# Substitutions in an antibody Fv against a Pseudomonas HeH/LEM domain protein

The surface this antibody Fv covers on its target, a HeH/LEM domain-containing protein from Pseudomonas, is made of an acidic loop, the start of the helix that follows it, and the C-terminal helix. Every structure and binding outcome described here comes from computation, not from experiment.

Target sequence: MGKFTGIAYEPHPVSPERKAELREQGLKILDVRFKPEADEEAVDLTKLKVDVIKARLTAKGVEFDAAAKKPELLELLLKQEEA

Starting Fv: VH: EVQLQESGPSLVKPSQTLSLTCSVTGDSVTSSAWSWIRKFPGNKLEYMGYIKADGRTLYHPSLKSRISITRDTSKNQYYLQLNSVTTEDTATYYCARKDLEYWGQGTSVTVSS VL: DIVLTQSPATLSVTPGDSVSLSCRASQSIDRFLHWYQQKSHESPRLLIKYATESLSGIPSRFSGSGSGTDFTLSINSVETEDFGMYFCQQRVLTILTFGGGTKLEIK

Co-folded model of the target and the binder:
Amino acid sequence: MGKFTGIAYEPHPVSPERKAELREQGLKILDVRFKPEADEEAVDLTKLKVDVIKARLTAKGVEFDAAAKKPELLELLLKQEEA
Amino acid sequence: EVQLQESGPSLVKPSQTLSLTCSVTGDSVTSSAWSWIRKFPGNKLEYMGYIKADGRTLYHPSLKSRISITRDTSKNQYYLQLNSVTTEDTATYYCARKDLEYWGQGTSVTVSS
Amino acid sequence: DIVLTQSPATLSVTPGDSVSLSCRASQSIDRFLHWYQQKSHESPRLLIKYATESLSGIPSRFSGSGSGTDFTLSINSVETEDFGMYFCQQRVLTILTFGGGTKLEIK
Repeated sequence: MGKFTGIAYEPHPVSPERKAELREQGLKILDVRFKPEADEEAVDLTKLKVDVIKARLTAKGVEFDAAAKKPELLELLLKQEEA
Repeated sequence: EVQLQESGPSLVKPSQTLSLTCSVTGDSVTSSAWSWIRKFPGNKLEYMGYIKADGRTLYHPSLKSRISITRDTSKNQYYLQLNSVTTEDTATYYCARKDLEYWGQGTSVTVSS
Repeated sequence: DIVLTQSPATLSVTPGDSVSLSCRASQSIDRFLHWYQQKSHESPRLLIKYATESLSGIPSRFSGSGSGTDFTLSINSVETEDFGMYFCQQRVLTILTFGGGTKLEIK
């Protein structure tokens, strides 16, 4: 009963050397054909509506000027993502 | 101070899988988001993707079918796996915190038969 | 996709000259552009955030300007340590993109 810390998606067949390397890292080896889509999708943050940006800032506990315009709100959100 | 260090092979054969390790000190792989970036010959930079503190990932669309970013929280490391490499994957690979203020030294990887 | 076009590709100067490096975005990115320096055999170094925001530890001779689609990195009185590559980078897409770079070299 092995315990894994993550998954490696590999084209099969996997060489014995590569298999050992990945298992040394604690990775479960699966065929690359079974790799799911990425967890998140790429987005253009400038396309978010102001009320969505405000809701995200509020959820993060970030204060903002009620009269702030979209570029200012977006900058706050982007700075949160960088931290 | 946050420090990052890449490690892995410098030579990989076409069709094999490139696997790199980033060792992080001074910060936790579970408290920030972490990226992989590569620089091709000719000085073109490509942002490959990231893994967030909660474990969710985002990948460059052109790499989506071949890339995996994972981590080991007990070792404070995160990993790049790029499957089915070709000579066009020859580059210097960097790990970096997602804000891109802290970078590793970079590791040169050549894909050649 | 957002394309960042940097010009010129190469800029040859004598130490003491003042220079401007251009970055043009294919669509408006407001002020959400960062500038990086990469010297030979080093990792990229963040110089300017959000088009104009200076960082602690970066010499004051570096400044950024612009918004929308046209951005400029200015270096007042270039020093010998400044030679290298300069990249702009957009922050509006979650998949980040970089410009093609400008090489600043000694004349």

Residues are numbered sequentially along each chain, not by an antibody scheme. The starting design is the first running best, and its position on the target cannot be modelled reliably.

## Light-chain R91Y and I95T

Together, these CDR-L3 substitutions are predicted to be neutral. An aromatic ring replaces a positive charge and a hydroxyl replaces a hydrocarbon branch, but the placement stays uncertain, so there are no dependable contacts to compare. Neither is kept.

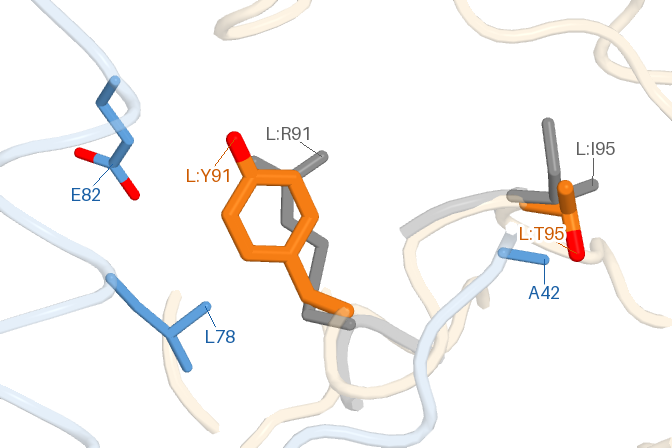
Light-chain R91Y and I95T with target Ala42, Leu78 and Glu82, showing old side chains in gray, new ones in orange and target residues in blue. Here and below, any dashes link polar atoms that lie close in one sampled model; the text counts only contacts that most of the models share.

## Light-chain T94V

The modelled interaction gets weaker with T94V. Valine has nearly the shape of threonine but lacks its hydroxyl, which hints that polarity is useful at this CDR-L3 position. With neither version reliably placed, contacts cannot confirm this. Thr94 stays.

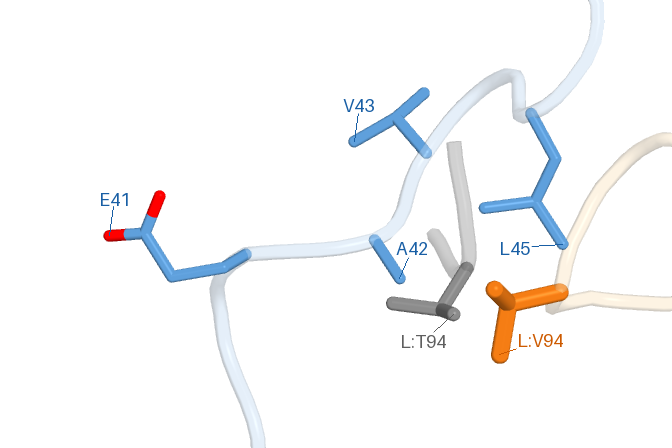
Light-chain T94V with target Glu41, Ala42, Val43 and Leu45.

## Light-chain D30Y

D30Y, in CDR-L1, is predicted to be beneficial. The Fv now has a credible placement, with Tyr30 resting against target Thr46, Pro71 and Leu74. A broad ring probably suits this largely nonpolar patch better than a small carboxylate does. This candidate becomes the running best.

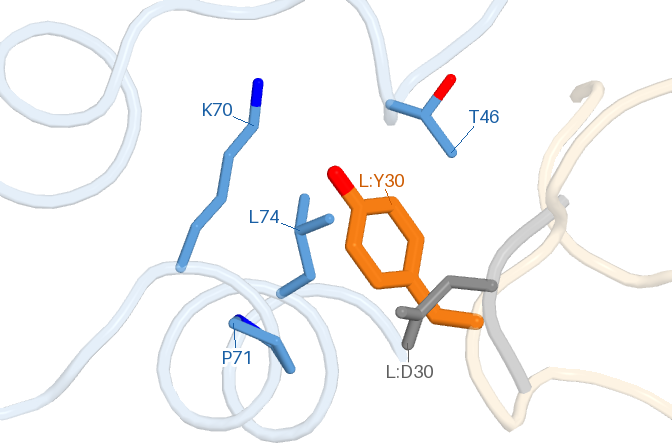
Light-chain D30Y with target Thr46, Lys70, Pro71 and Leu74.

## Heavy-chain Y50F and light-chain T94I

This pair is predicted to be harmful. In the running best, heavy-chain Tyr50 hydrogen-bonds to target Glu40, while light-chain Thr94 binds the backbone of target Val43 through both its own backbone and its side chain. Each substitution removes a hydroxyl, and the placement becomes uncertain again. Either loss could be responsible, and both substitutions are dropped.

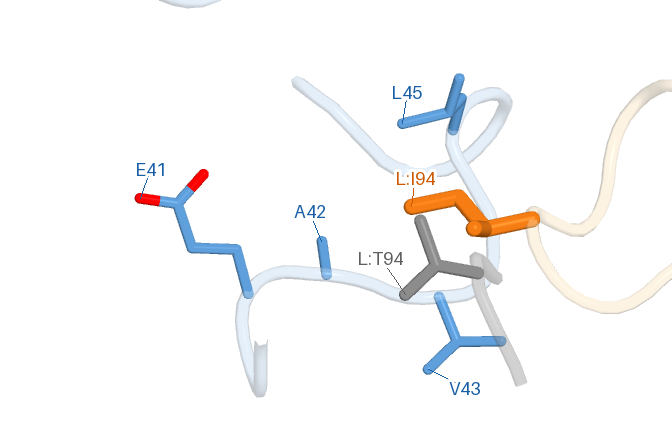
Light-chain T94I with target Glu41, Ala42, Val43 and Leu45.

## Heavy-chain T57R and light-chain L93V

With T57R and L93V, the modelled interaction gets stronger. Heavy-chain Thr57, in CDR-H2, pairs its backbone with target Asp39 and Glu40. Arg57 pairs with Ala38 and Glu40 instead, and lies against Glu37. Light-chain Val93 touches target Asp44, as leucine does.

The Fv also moves: heavy-chain Arg56 trades its packing with target Asp39 for Glu40, and heavy-chain Leu58 reaches target Ala42. Added positive charge plausibly suits this acidic loop, although this candidate alone cannot separate the substitutions. Both are carried forward.

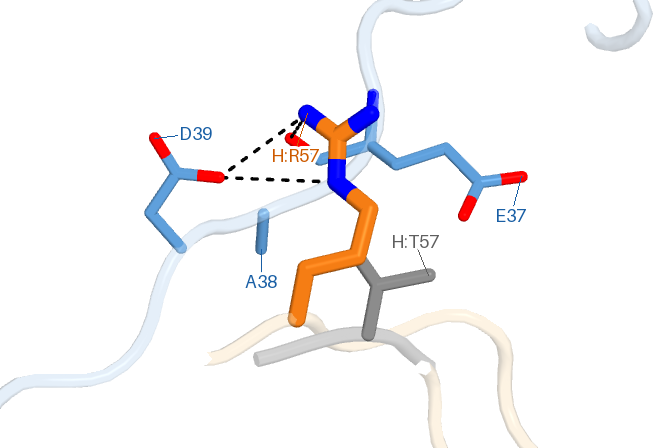
Heavy-chain T57R with target Glu37, Ala38 and Asp39.

## Light-chain V93W

V93W is predicted to be neutral. Valine contacts only target Asp44, whereas tryptophan spreads across Ala42, Val43 and Asp44 as the Fv repositions. The wider contact brings no clear gain, so Val93 stays.

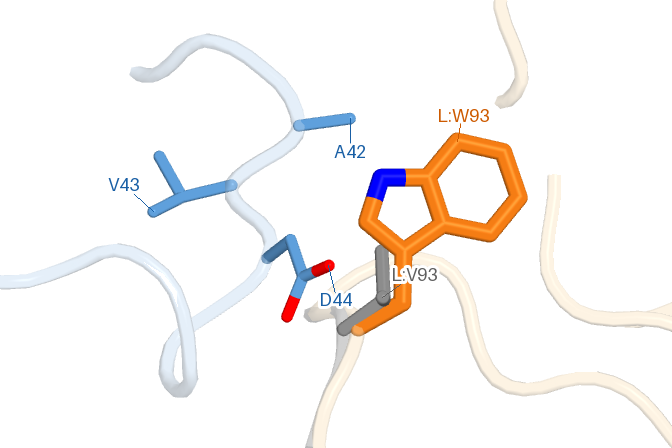
Light-chain V93W with target Ala42, Val43 and Asp44, the old binder superimposed on the new pose.

## Light-chain V93L

Restoring leucine is predicted to be harmless. It meets target Asp44 just as valine does, while light-chain Ile95 loses touch with target Ala42. Since this reversal matters so little, heavy-chain T57R probably accounts for the earlier paired gain. The running best keeps Val93.

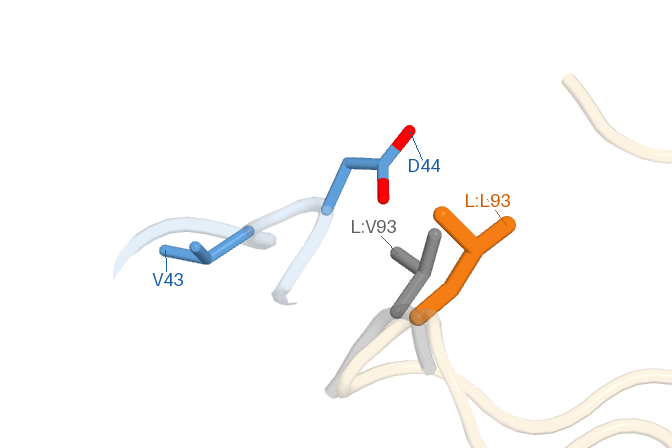
Light-chain V93L with target Val43 and Asp44.

## Light-chain R31Y

The modelled interaction strengthens with R31Y in CDR-L1. Arg31 forms a salt bridge with target Glu75. Tyr31 hydrogen-bonds to that glutamate and to the backbone of target Pro71, and lays its ring against both residues. Packing combined with hydrogen bonding appears to be worth more here than an exposed charge pair. Tyr31 joins the running best.

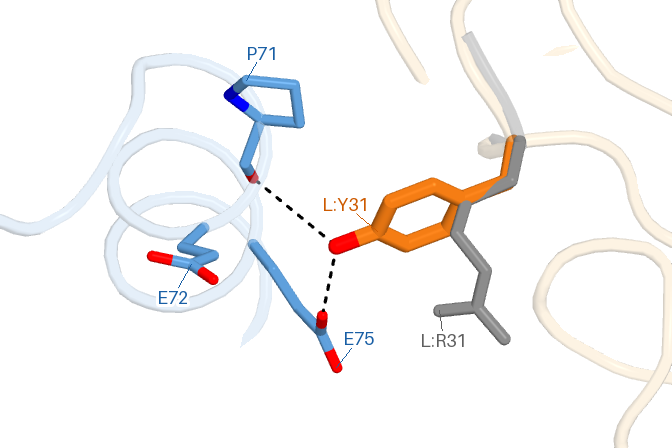
Light-chain R31Y with target Pro71, Glu72 and Glu75, the old binder superimposed on the new pose.

## Heavy-chain K98L

K98L, in CDR-H3, is predicted to be helpful. Lysine only grazes target Glu81 and Glu82, while leucine settles against Glu82. Light-chain Arg91 gains a salt bridge to target Glu81 and a hydrogen bond to the backbone of Leu78, and light-chain Tyr50 gains contact with target Glu75.

Leucine may let the neighbouring residues sit better on the helix. That seems to outweigh losing the light-chain Thr94 side-chain bond to target Val43 and the Ile95 contact with target Ala42. Leu98 is kept.

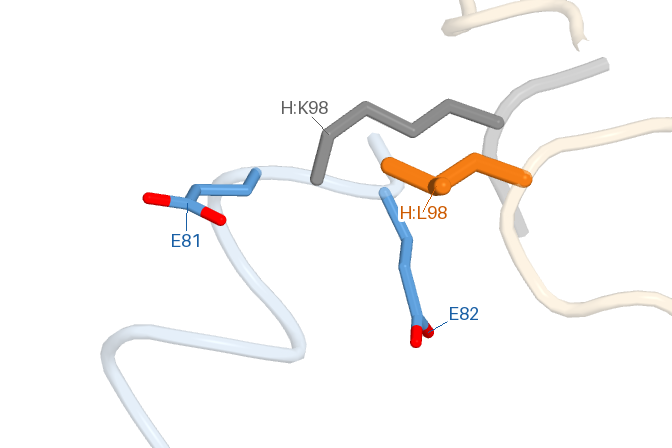
Heavy-chain K98L with target Glu81 and Glu82.

## Heavy-chain L98R

Arginine at this position is predicted to be deleterious. Like lysine, it merely brushes target Glu81 and Glu82. Light-chain Arg91 loses its bonds to target Leu78 and Glu81, and light-chain Val92 comes away from Leu78, although the Thr94 and Ile95 contacts return. Nearby glutamates evidently do not guarantee a salt bridge. Leu98 stays.

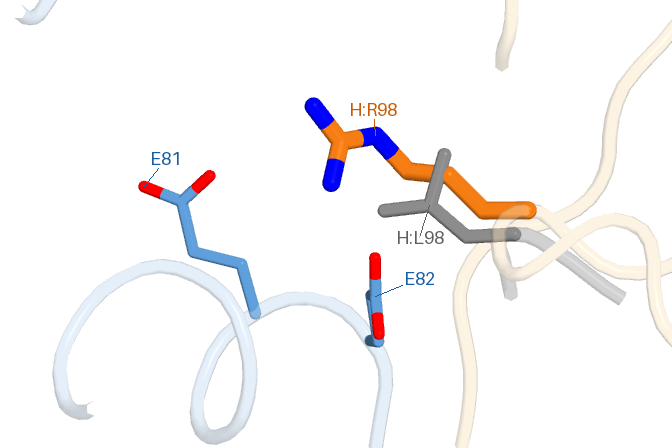
Heavy-chain L98R with target Glu81 and Glu82.

## Heavy-chain L98D and light-chain Y50R

The modelled interaction gets much weaker with this pair. Heavy-chain Asp98 gives up leucine's packing with target Glu82 and finds no lasting partner. In CDR-L2, Tyr50 lies against target Glu75 and Lys79, whereas Arg50 forms a salt bridge with Glu75 but brings its positive charge near Lys79. Light-chain Arg91 again loses its bonds to target Leu78 and Glu81.

Lost packing and charge repulsion may both contribute, and the blame cannot be divided. Neither substitution is kept.

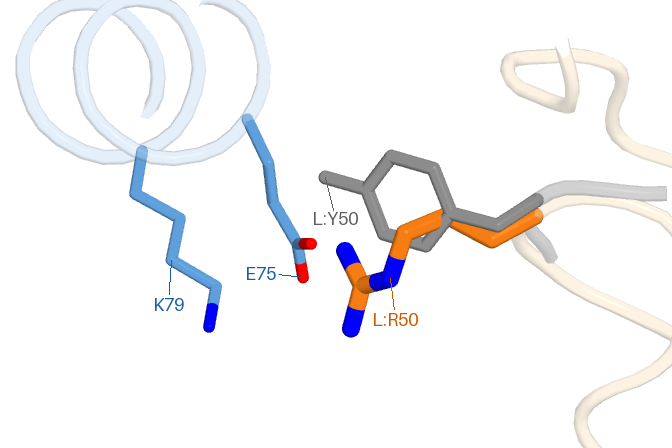
Light-chain Y50R with target Glu75 and Lys79.

## Heavy-chain R56M

R56M leaves the modelled interaction essentially unchanged. Arginine both touches target Glu40 and forms a salt bridge with it. Methionine lies against Ala38 and Glu40, and heavy-chain Arg57 gains a backbone bond to target Ala38. These contacts may offset the missing charge pair. The running best retains Arg56.

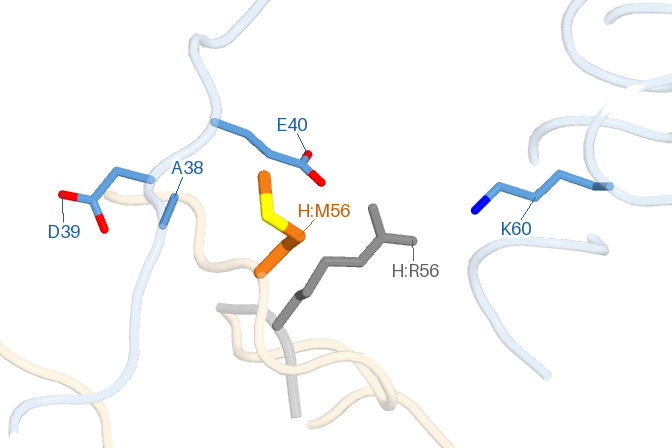
Heavy-chain R56M with target Ala38, Asp39, Glu40 and Lys60.

## Light-chain Y30R

Y30R is predicted to be strongly deleterious. Tyrosine's packing with target Thr46, Pro71 and Leu74 gives way to glancing contact with Pro71, Leu74 and Glu75. Light-chain Tyr31 and Phe32 also lose their hold on target Pro71, and new contacts elsewhere do not compensate. With both aspartate and arginine faring worse, the ring seems to anchor CDR-L1. Tyr30 stays.

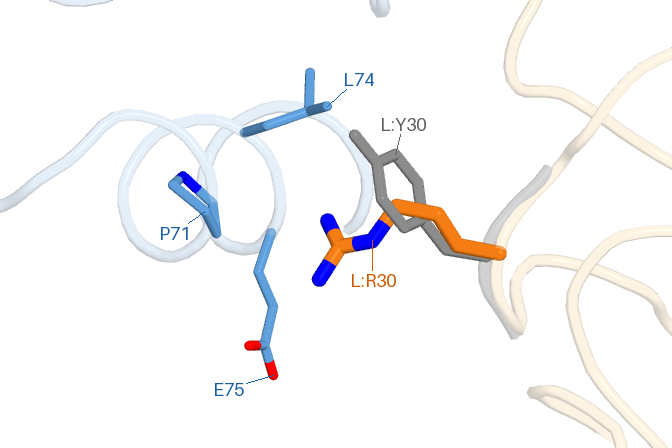
Light-chain Y30R with target Pro71, Leu74 and Glu75, the old binder superimposed on the new pose.

## Light-chain V92E

With V92E, the modelled interaction becomes far weaker. Val92, in CDR-L3, pairs its backbone with target Leu45 and nestles among Leu45, Thr46 and Leu78. Glutamate keeps the backbone pairing and adds a hydrogen bond to the Thr46 backbone, but it stops packing with both leucines and sits near negatively charged target Asp44. The Fv moves, and light-chain Arg91 loses its bonds to target Leu78 and Glu81.

A carboxylate probably fits poorly in a hydrophobic site with an acidic rim. Val92 is retained.

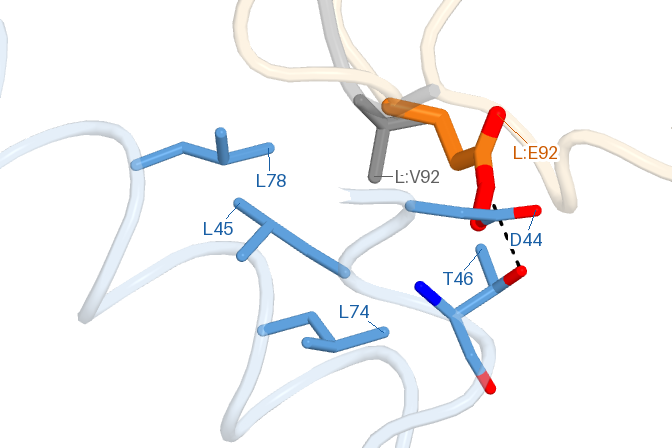
Light-chain V92E with target Asp44, Leu45, Thr46, Leu74 and Leu78.

## Light-chain F32L and T94S

These substitutions together are predicted to be beneficial. Phe32 contacts target Pro71, Leu74, Glu75 and Leu78, while Leu32 touches only Leu74 and Glu75. Ser94 keeps the backbone pairing with target Val43 but lacks threonine's packing against Val43 and Asp44. Heavy-chain Lys52 gains contact with target Glu40.

Both new side chains touch less, so their contacts do not explain the gain, and neither can be credited alone. Both are carried forward.

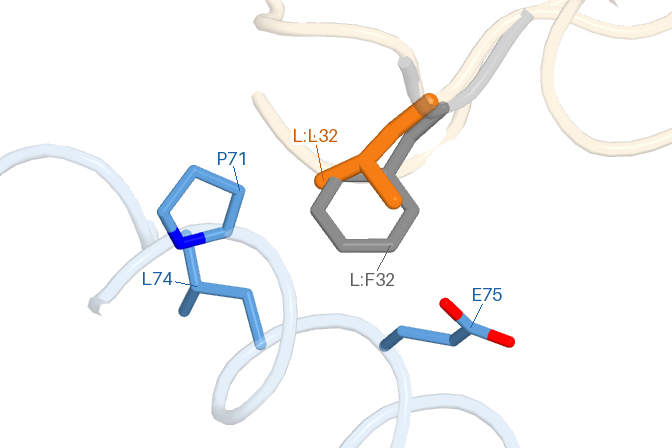
Light-chain F32L with target Pro71, Leu74 and Glu75, the old binder superimposed on the new pose.

## What the predictions favor on this target

The best design overall carries heavy-chain T57R and K98L with light-chain D30Y, R31Y, F32L, L93V and T94S. Its predicted interaction is far stronger than that of the starting Fv, and its interface is modelled with confidence.

Final Fv: VH: EVQLQESGPSLVKPSQTLSLTCSVTGDSVTSSAWSWIRKFPGNKLEYMGYIKADGRRLYHPSLKSRISITRDTSKNQYYLQLNSVTTEDTATYYCARLDLEYWGQGTSVTVSS VL: DIVLTQSPATLSVTPGDSVSLSCRASQSIYYLLHWYQQKSHESPRLLIKYATESLSGIPSRFSGSGSGTDFTLSINSVETEDFGMYFCQQRVVSILTFGGGTKLEIK

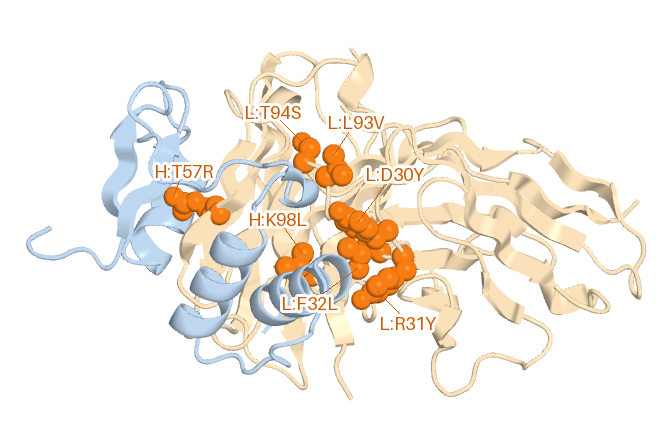
The final complex, with the target in pale blue, the binder in pale orange and side chains that differ from the start as orange spheres.

On the target's helices, the predictions favor uncharged side chains that pack well: tyrosine at light-chain 30 against target Thr46, Pro71 and Leu74, tyrosine at light-chain 31 against Pro71 and Glu75, and valine at light-chain 92 between Leu45 and Leu78. Leucine at heavy-chain 98 is preferred beside target Glu82, where light-chain Arg91 supplies the salt bridges to Glu81 and Glu82.

Along the acidic loop, the favored design offers backbone pairing and positive or hydrogen-bonding side chains. Heavy-chain Tyr50, Lys52 and Arg56 gather around target Glu40, Arg57 forms a salt bridge with Asp39, and framework Lys64 forms one with Glu41. Light-chain 94 pairs with the backbone of target Val43 and seems to prefer a small polar residue. Light-chain 93 tolerates hydrophobic residues of varied size, and heavy-chain 56 accepts methionine.

The predictions argue against valine at light-chain 94 and against charged residues at light-chain 30, light-chain 92 and heavy-chain 98. Acidic as this surface is, they do not favor giving up close packing simply to add a positive charge.